# A minibinder against a Corynebacterium polyketide cyclase/dehydrase

A valine on a helix of the target, a polyketide cyclase/dehydrase from Corynebacterium, marked the spot where the helices of a 65-residue minibinder converged. All structures and outcomes here were computed, and none was tested experimentally.

Target sequence: MSFKTENSAAVTIHAGERAILGVVTDLERLPSWNPAFSFVSPPRADGSHALTVQKVLNGTIVAAASETSTGHVVDFEIDIPGLREHSSFLLESQLDGTTRVTHRIRQAGTLSAVIGQREAALVPGKRLARLARFLETES

Starting binder sequence: MTKKEKKKLKKKYMKKHKKLLKKMLKKQGRSDSEVQEAVKMAEKLFEEFDFYQEGSFSNFLEFFF

Folding the sequences together gives this model.
């Protein structure tokens, strides 16, 4: 079903590209930095992970990392009841050792309609802030 | 608050938010079928979560993802 949204944000994270790549590709660690996710399983045989959103919405997540001319992109496919998400983190190392991170999210489904356009527009920035806090304060 | 009182408030807030959702989607020009699908999704969320206080659904959406 439709109810499509597409939103993006960017931030500079005071961490190296490799550290960020390690965090965003480690799907089992997703609940440690994004509290909207309650659980992510070890990978299944097909490379997908079971996930739980807000303790009750069960679905799947798959991630794939690839190199770009300026860094890395990590693509995600999330599927939960009422919502499909295709999203990405683009990681671009800066000369000062920080990383420019762009997060793009496309969502579709009836859950997207319930969330609404206003809240959906805020999600990329919220995720980036959570990720930055985790990377900049984790010891 | 008793379990019975919590269920009563939850139903009250579900009704309120369903009305708002319907109004918003109709304003966007969505078909009756699309509106009904979204309302059913909202009902599922209210079945799964304890939205028994004013504003609790809005807080849940703010924290979503």
């Amino acid at each position: 079903m439709s109810f499509k949204t597409e939103n993006s944000a960017a931030v500079t994270i005071h961490a190296g590209e490799r550290a960020i790549l390690g965090v965003v590709t480690d799907l089992e660690r997703l609940p440690s930095w994004n509290p909207a996710f309650s659980f992510v399983s070890p990978p299944r045989a097909d490379g997908s992970h079971a996930l739980t959103v807000q303790k009750v919405l069960n679905g799947t997540i798959v991630a794939a990392a690839s190199e770009t001319s300026t860094g890395h992109v990590v693509d995600f496919e999330i599927d939960i009841p009422g919502l499909r998400e295709h999203s990405s983190f683009l990681l671009e190392s800066q000369l000062d050792g920080t990383t420019r991170v762009t997060h793009r999210i496309r969502q579709a489904g009836t859950l997207s309609a319930v969330i609404g356009q206003r809240e959906a527009a805020l999600v990329p920035g919220k995720r980036l802030a959570r990720l930055a806090r985790f990377l900049e304060t984790e010891s | 608050m008793t379990k019975k009182e919590k269920k009563k408030l939850k139903k009250k807030y579900m009704k309120k938010h369903k009305k708002l959702l319907k109004k918003m989607l109709k304003k966007q020009g969505r078909s009756d079928s699309e509106v009904q699908e979204a309302v059913k999704m909202a009902e599922k969320l209210f079945e799964e979560f304890d939205f028994y206080q004013e504003g609790s659904f809005s807080n849940f959406l703010e924290f979503f993802f």

That valine, V114, formed a hydrophobic patch with the target's L111 and I115. Each design was made from, and compared with, the best one so far, called the working design.

## The hydrophobic patch around V114

The first change, L61Q, replaced a leucine in binder helix 3 that rested against the target's I115. Predicted affinity was lower. The glutamine could not be placed reliably, but a polar amide was probably a poor partner for a hydrocarbon surface.

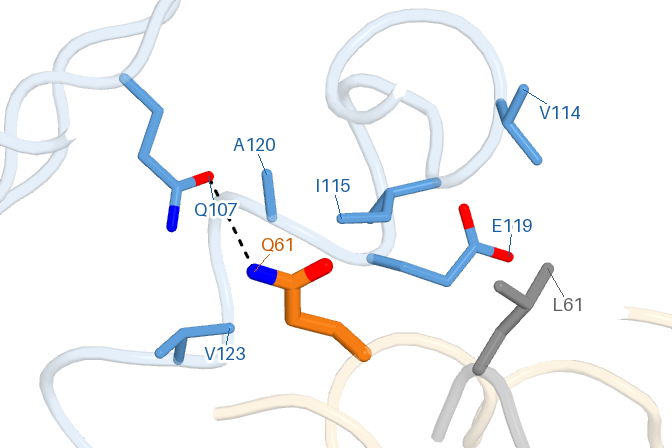
L61Q near target V114, I115 and E119, with the old side chain gray, the new one orange and target residues blue. Throughout, dashed lines are the polar contacts of just the one model drawn; some don't hold up in repeat predictions, and the text doesn't count them.

In binder helix 2, M41Q altered a methionine lying across target T110, L111 and V114. This design came out far behind in the prediction. Its pose was uncertain, but since glutamine is similar to methionine in length, polarity was a likelier cause than size.

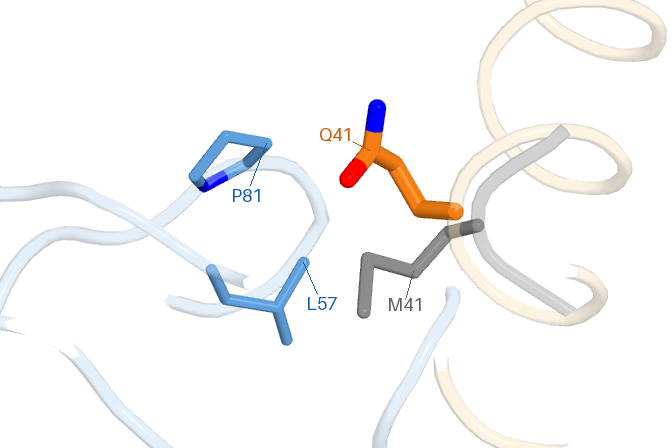
M41Q with target L57 and P81, the old binder superimposed on the new pose.

F64I changed a residue in the binder's C-terminal loop whose ring touched target V53, Q54, L57, I80, L111 and I115. It was predicted to boost binding greatly and entered the working design. Isoleucine kept only L111 and I115, while binder L61 gained contact with target V114, and binder E62 with target E119. The smaller side chain may have let helix 3 settle more snugly.

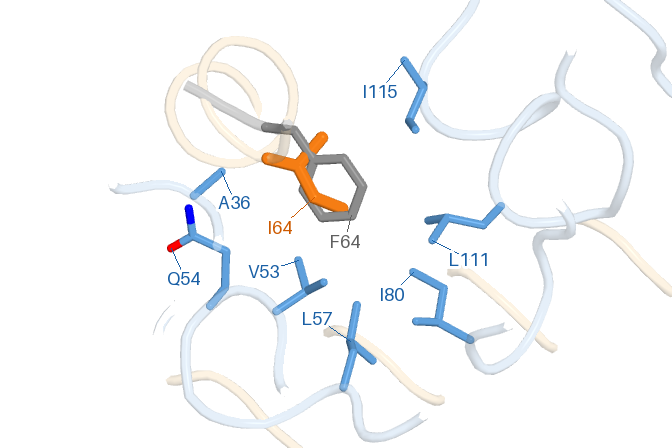
F64I among target V53, Q54, L57, I80, L111 and I115.

I64L exchanged that isoleucine, seated on target L111 and I115, for its isomer. The design fell behind in the prediction, so I64 stayed. Leucine additionally reached target V53 and Q54, but binder F65 lost target F37. Branching farther from the backbone perhaps disturbed the fit of the tail.

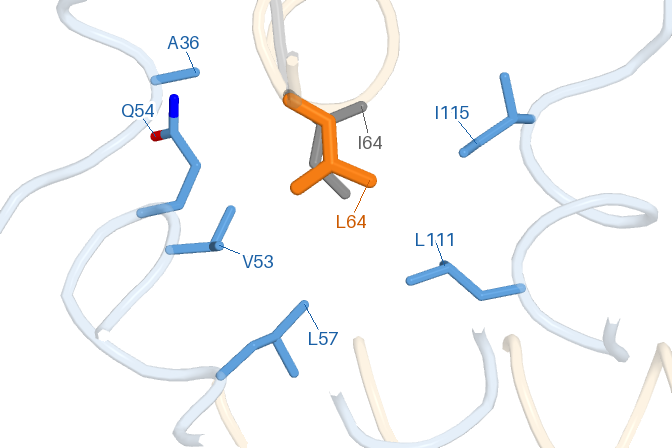
I64L beside target V53, Q54, L111 and I115.

## Helix 2 and the loop facing F3

E34N replaced a helix 2 glutamate that leaned on F3, near the target's N-terminus. The change was predicted to diminish binding. Asparagine still touched F3, so the contacts offered no explanation, though glutamate's charge or greater helix preference may have mattered.

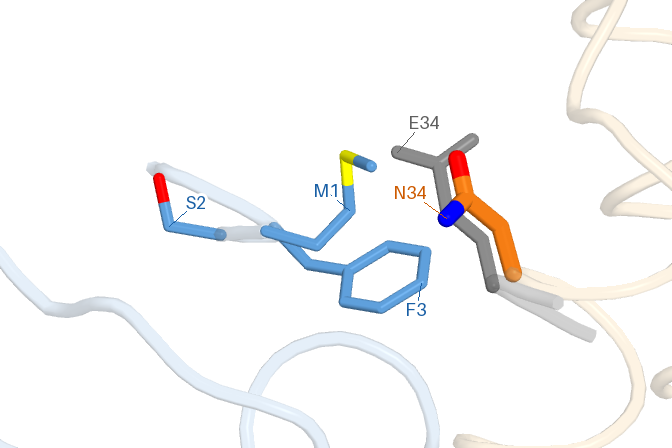
E34N beside target M1, S2 and F3.

Farther along that helix, A42Y put tyrosine in place of an alanine that only grazed target V114. Predicted affinity was far lower. No dependable pose emerged, and the ring plausibly needed more room than this position offered.

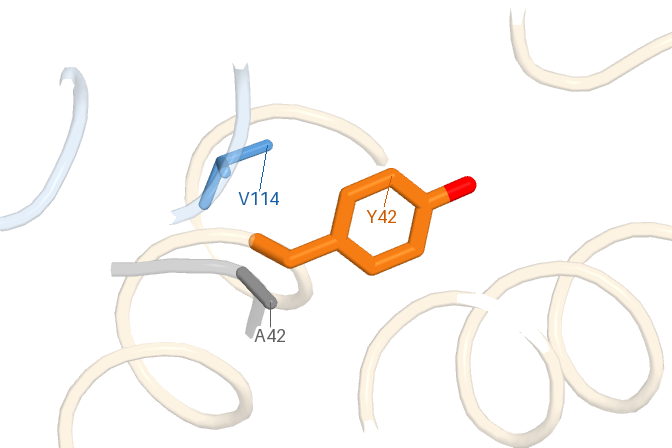
A42Y next to target V114.

R30K swapped the binder's loop arginine, which lay against target F3, for lysine. It came out behind in the prediction. Lysine preserved both the contact and the positive charge, suggesting that arginine's flat guanidinium group suited the aromatic ring better.

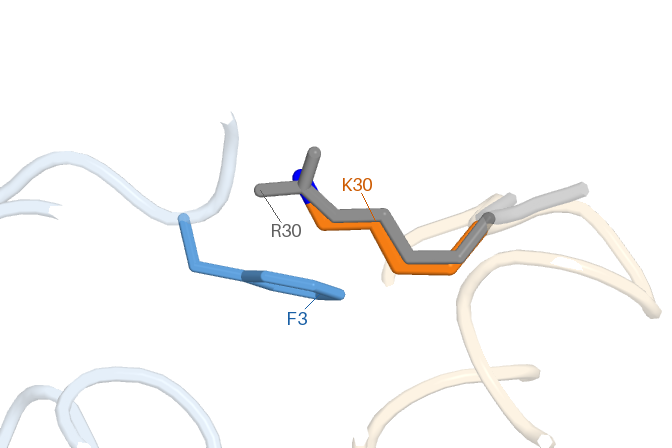
R30K next to target F3.

## Helix 3 and the surface around Q54

F63N changed a helix 3 residue whose backbone formed a hydrogen bond with target Q54. Predicted affinity was higher, and N63 joined I64 in the working design. The bond persisted, and binder F65 gained contact with target Q107. Asparagine often suits helix ends, so it may have helped position the tail.

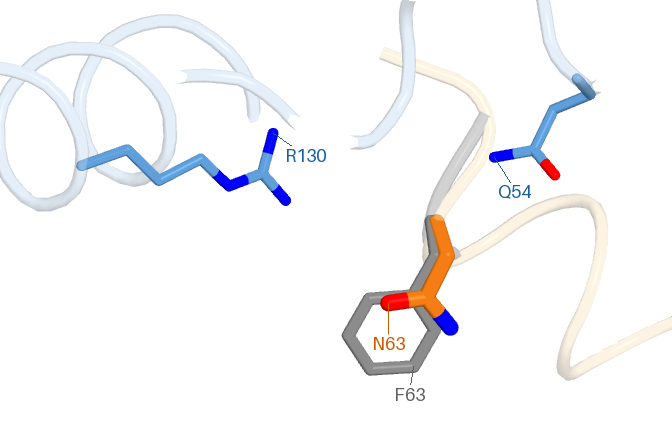
F63N with target Q54 and R130.

N63M then placed methionine at this position, whose backbone was bonded to target Q54. The prediction put it behind the working design. The bond remained, but binder F65 lost target Q107, consistent with an indirect effect on the tail.

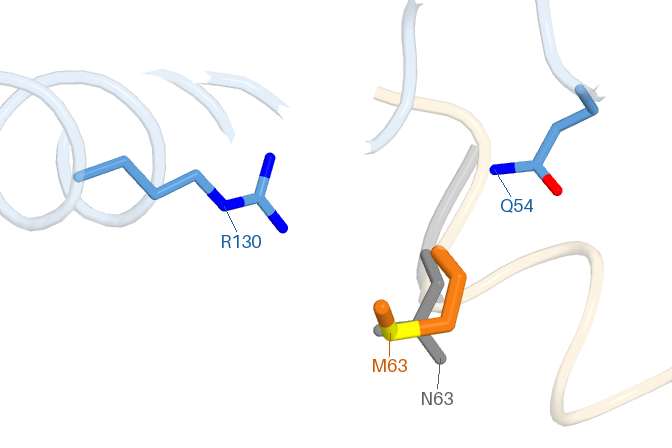
N63M with target Q54 and R130.

L61Y introduced an aromatic ring where the binder's leucine now touched target V114 and I115. It was predicted to diminish binding sharply. The pose was unreliable, but together with L61Q, the result suggested a need for both moderate size and nonpolar character.

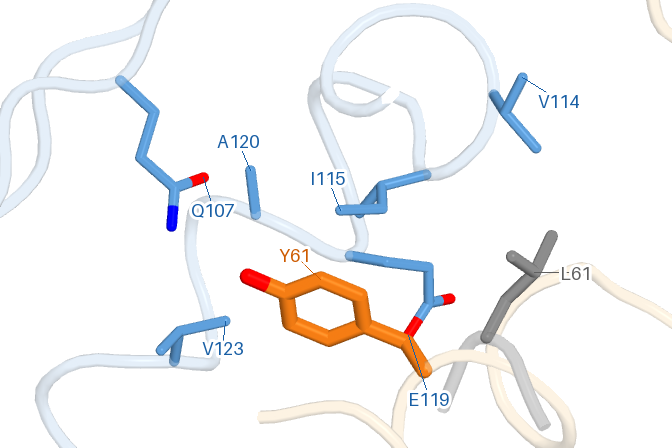
L61Y near target V114, I115, E119 and V123.

With N63R, arginine replaced the asparagine whose backbone bonded to target Q54. Predicted affinity dropped far below that of the working design. The bond survived and binder A42 gained target V114, but binder I64 lost target L111 and I115, and binder F49 lost target V56. The long, charged side chain apparently unseated the tail from the hydrophobic patch.

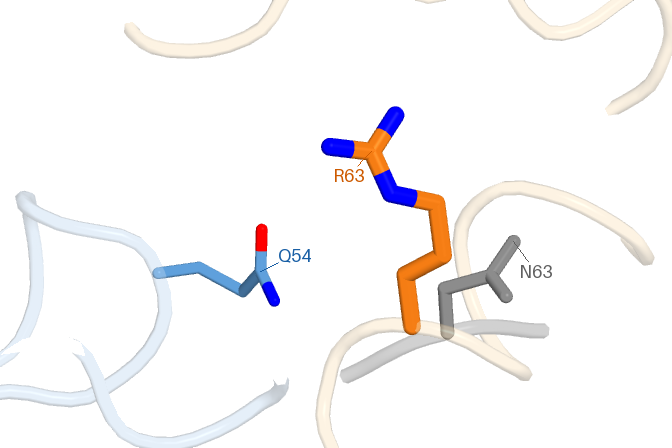
N63R beside target Q54.

F49G removed a ring that rested on target V56 from the loop before binder helix 3. Predicted affinity was about the same, and the working design kept F49. Glycine scarcely reached V56, but binder M41, A42 and F60 picked up target P81, V114 and V56, respectively, which may have offset the loss.

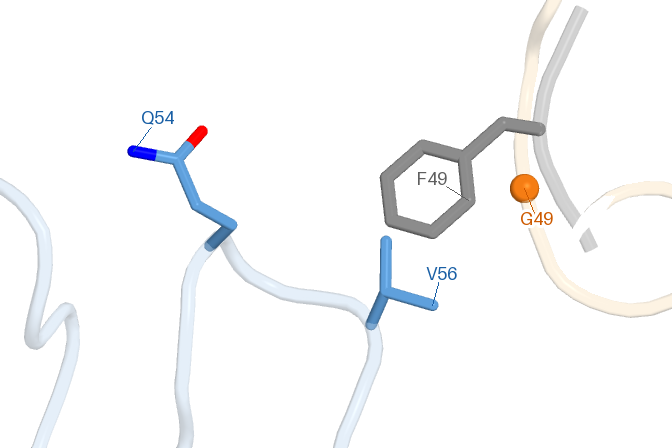
F49G with target Q54 and V56.

## The target's N-terminus and the neighboring helix

E34M substituted methionine for the binder glutamate lying against target F3. This design came out behind in the prediction. Methionine maintained the contact, and because it is comfortable in helices, the missing charge seemed a better explanation than helix preference alone.

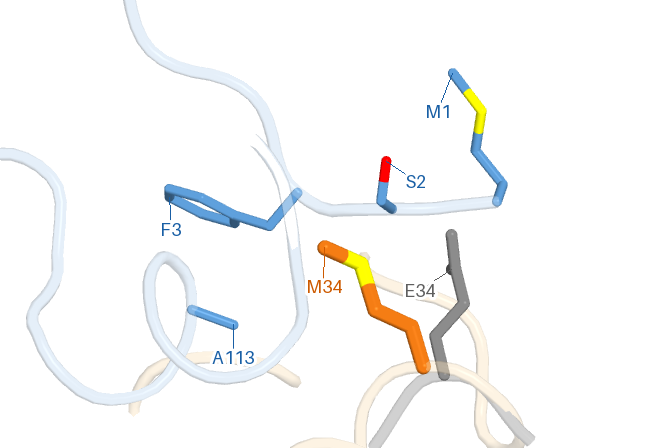
E34M near target M1, S2, F3 and A113.

E34V put a short, branched side chain at the same position opposite target F3. Predicted affinity was much lower. Valine touched target M1 instead, while binder L25 met target F3 and binder E37 met target T110. Short reach and low helix preference may have compounded the loss of charge.

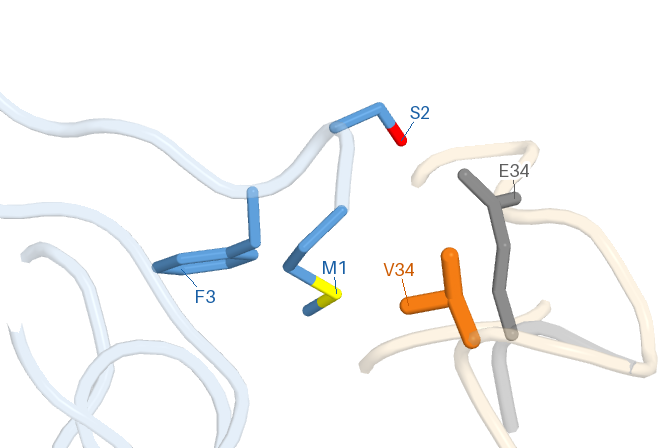
E34V beside target M1, S2 and F3.

I64F restored the binder's original phenylalanine, now alongside N63, where isoleucine touched target L111 and I115. The design landed far behind in the prediction. The ring recovered its broad contacts, and its backbone bonded to target Q54. Binder F65, however, lost target I80 and traded its backbone hydrogen bond with target R127 for a packing contact. Bulk at position 64 seemed to come at its neighbor's expense.

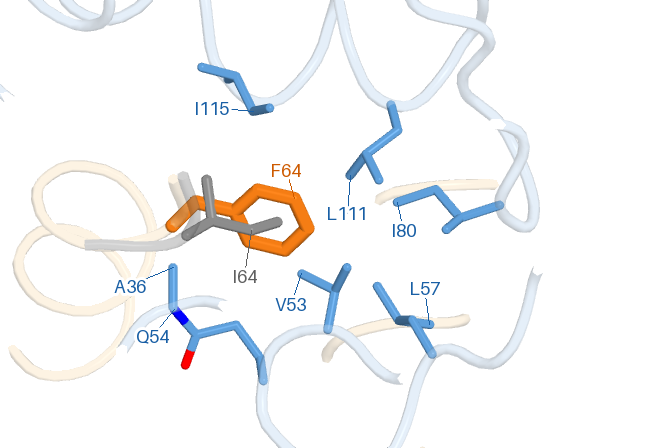
I64F among target V53, Q54, L57, I80, L111 and I115.

In binder helix 1, M24R replaced a methionine that had no consistent contact with the target. The change was predicted to boost binding and was carried into the working design. Arginine formed hydrogen bonds to the backbone of target A113 and V114, and binder L25 gained target F3. Carbonyl oxygens at a helix's C-terminal end often lack partners, so arginine probably helped by capping them.

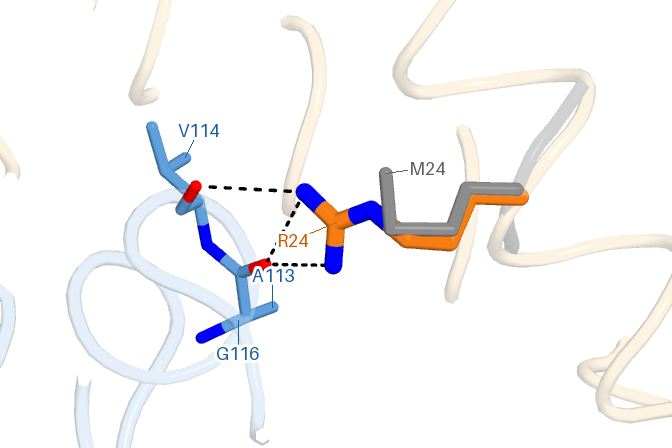
M24R near target A113, V114 and G116.

R30I exchanged the binder's loop arginine, still against target F3, for isoleucine. Predicted affinity was far lower. Isoleucine only brushed target S2 and F3, binder L25 and E34 lost F3, and binder F49 lost target V56. Binder L25 moved onto target A113, binder E34 bonded to the backbone of target S2, and binder A42 met target V114. Taken with R30K, this suggested that a long side chain, preferably arginine, held the cluster around F3 together.

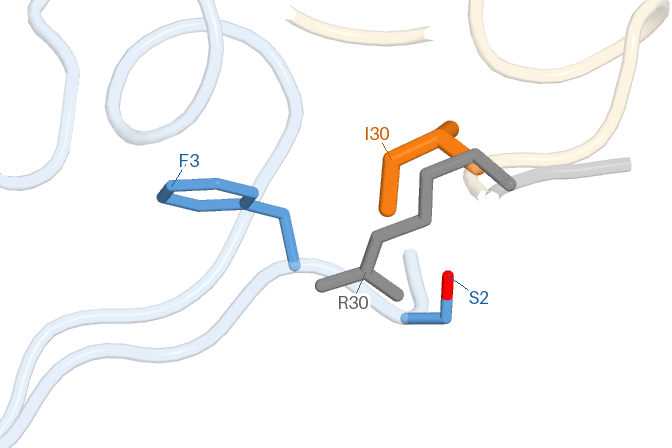
R30I beside target S2 and F3.

## The interface as a whole

The best design combined F64I, F63N and M24R, and came out far ahead of the start in the prediction, with a confidently modelled interface.

Final binder sequence: MTKKEKKKLKKKYMKKHKKLLKKRLKKQGRSDSEVQEAVKMAEKLFEEFDFYQEGSFSNFLENIF

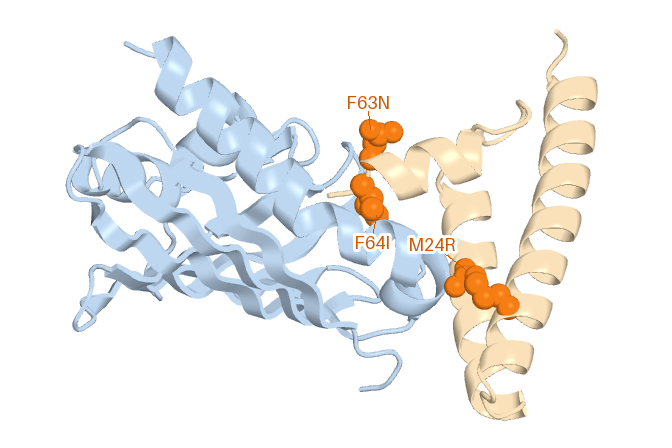
The final complex, with the target pale blue, the binder pale orange and side chains that differ from the start as orange spheres.

The predictions favored nonpolar side chains of moderate size against the target's L111, V114 and I115: methionine at binder position 41, leucine at 61 and isoleucine at 64, with a small alanine at 42. They disfavored glutamine at 41 or 61 and aromatic rings at 42, 61 or 64, even where a ring touched more of the target. Binder L21 and F57 also covered V114, and binder F65 combined hydrophobic packing with backbone bonds to target N34, R127 and R130, but these positions were never varied.

Around that core, the predictions favored particular polar residues on the binder: arginine at 24 to reach the target helix's backbone, arginine at 30 and glutamate at 34 beside target F3, and asparagine at 63 near target Q54. The ring at 49 appeared dispensable. At these edges, the choices to avoid most were short, branched hydrophobic residues at 30 or 34 and arginine at 63.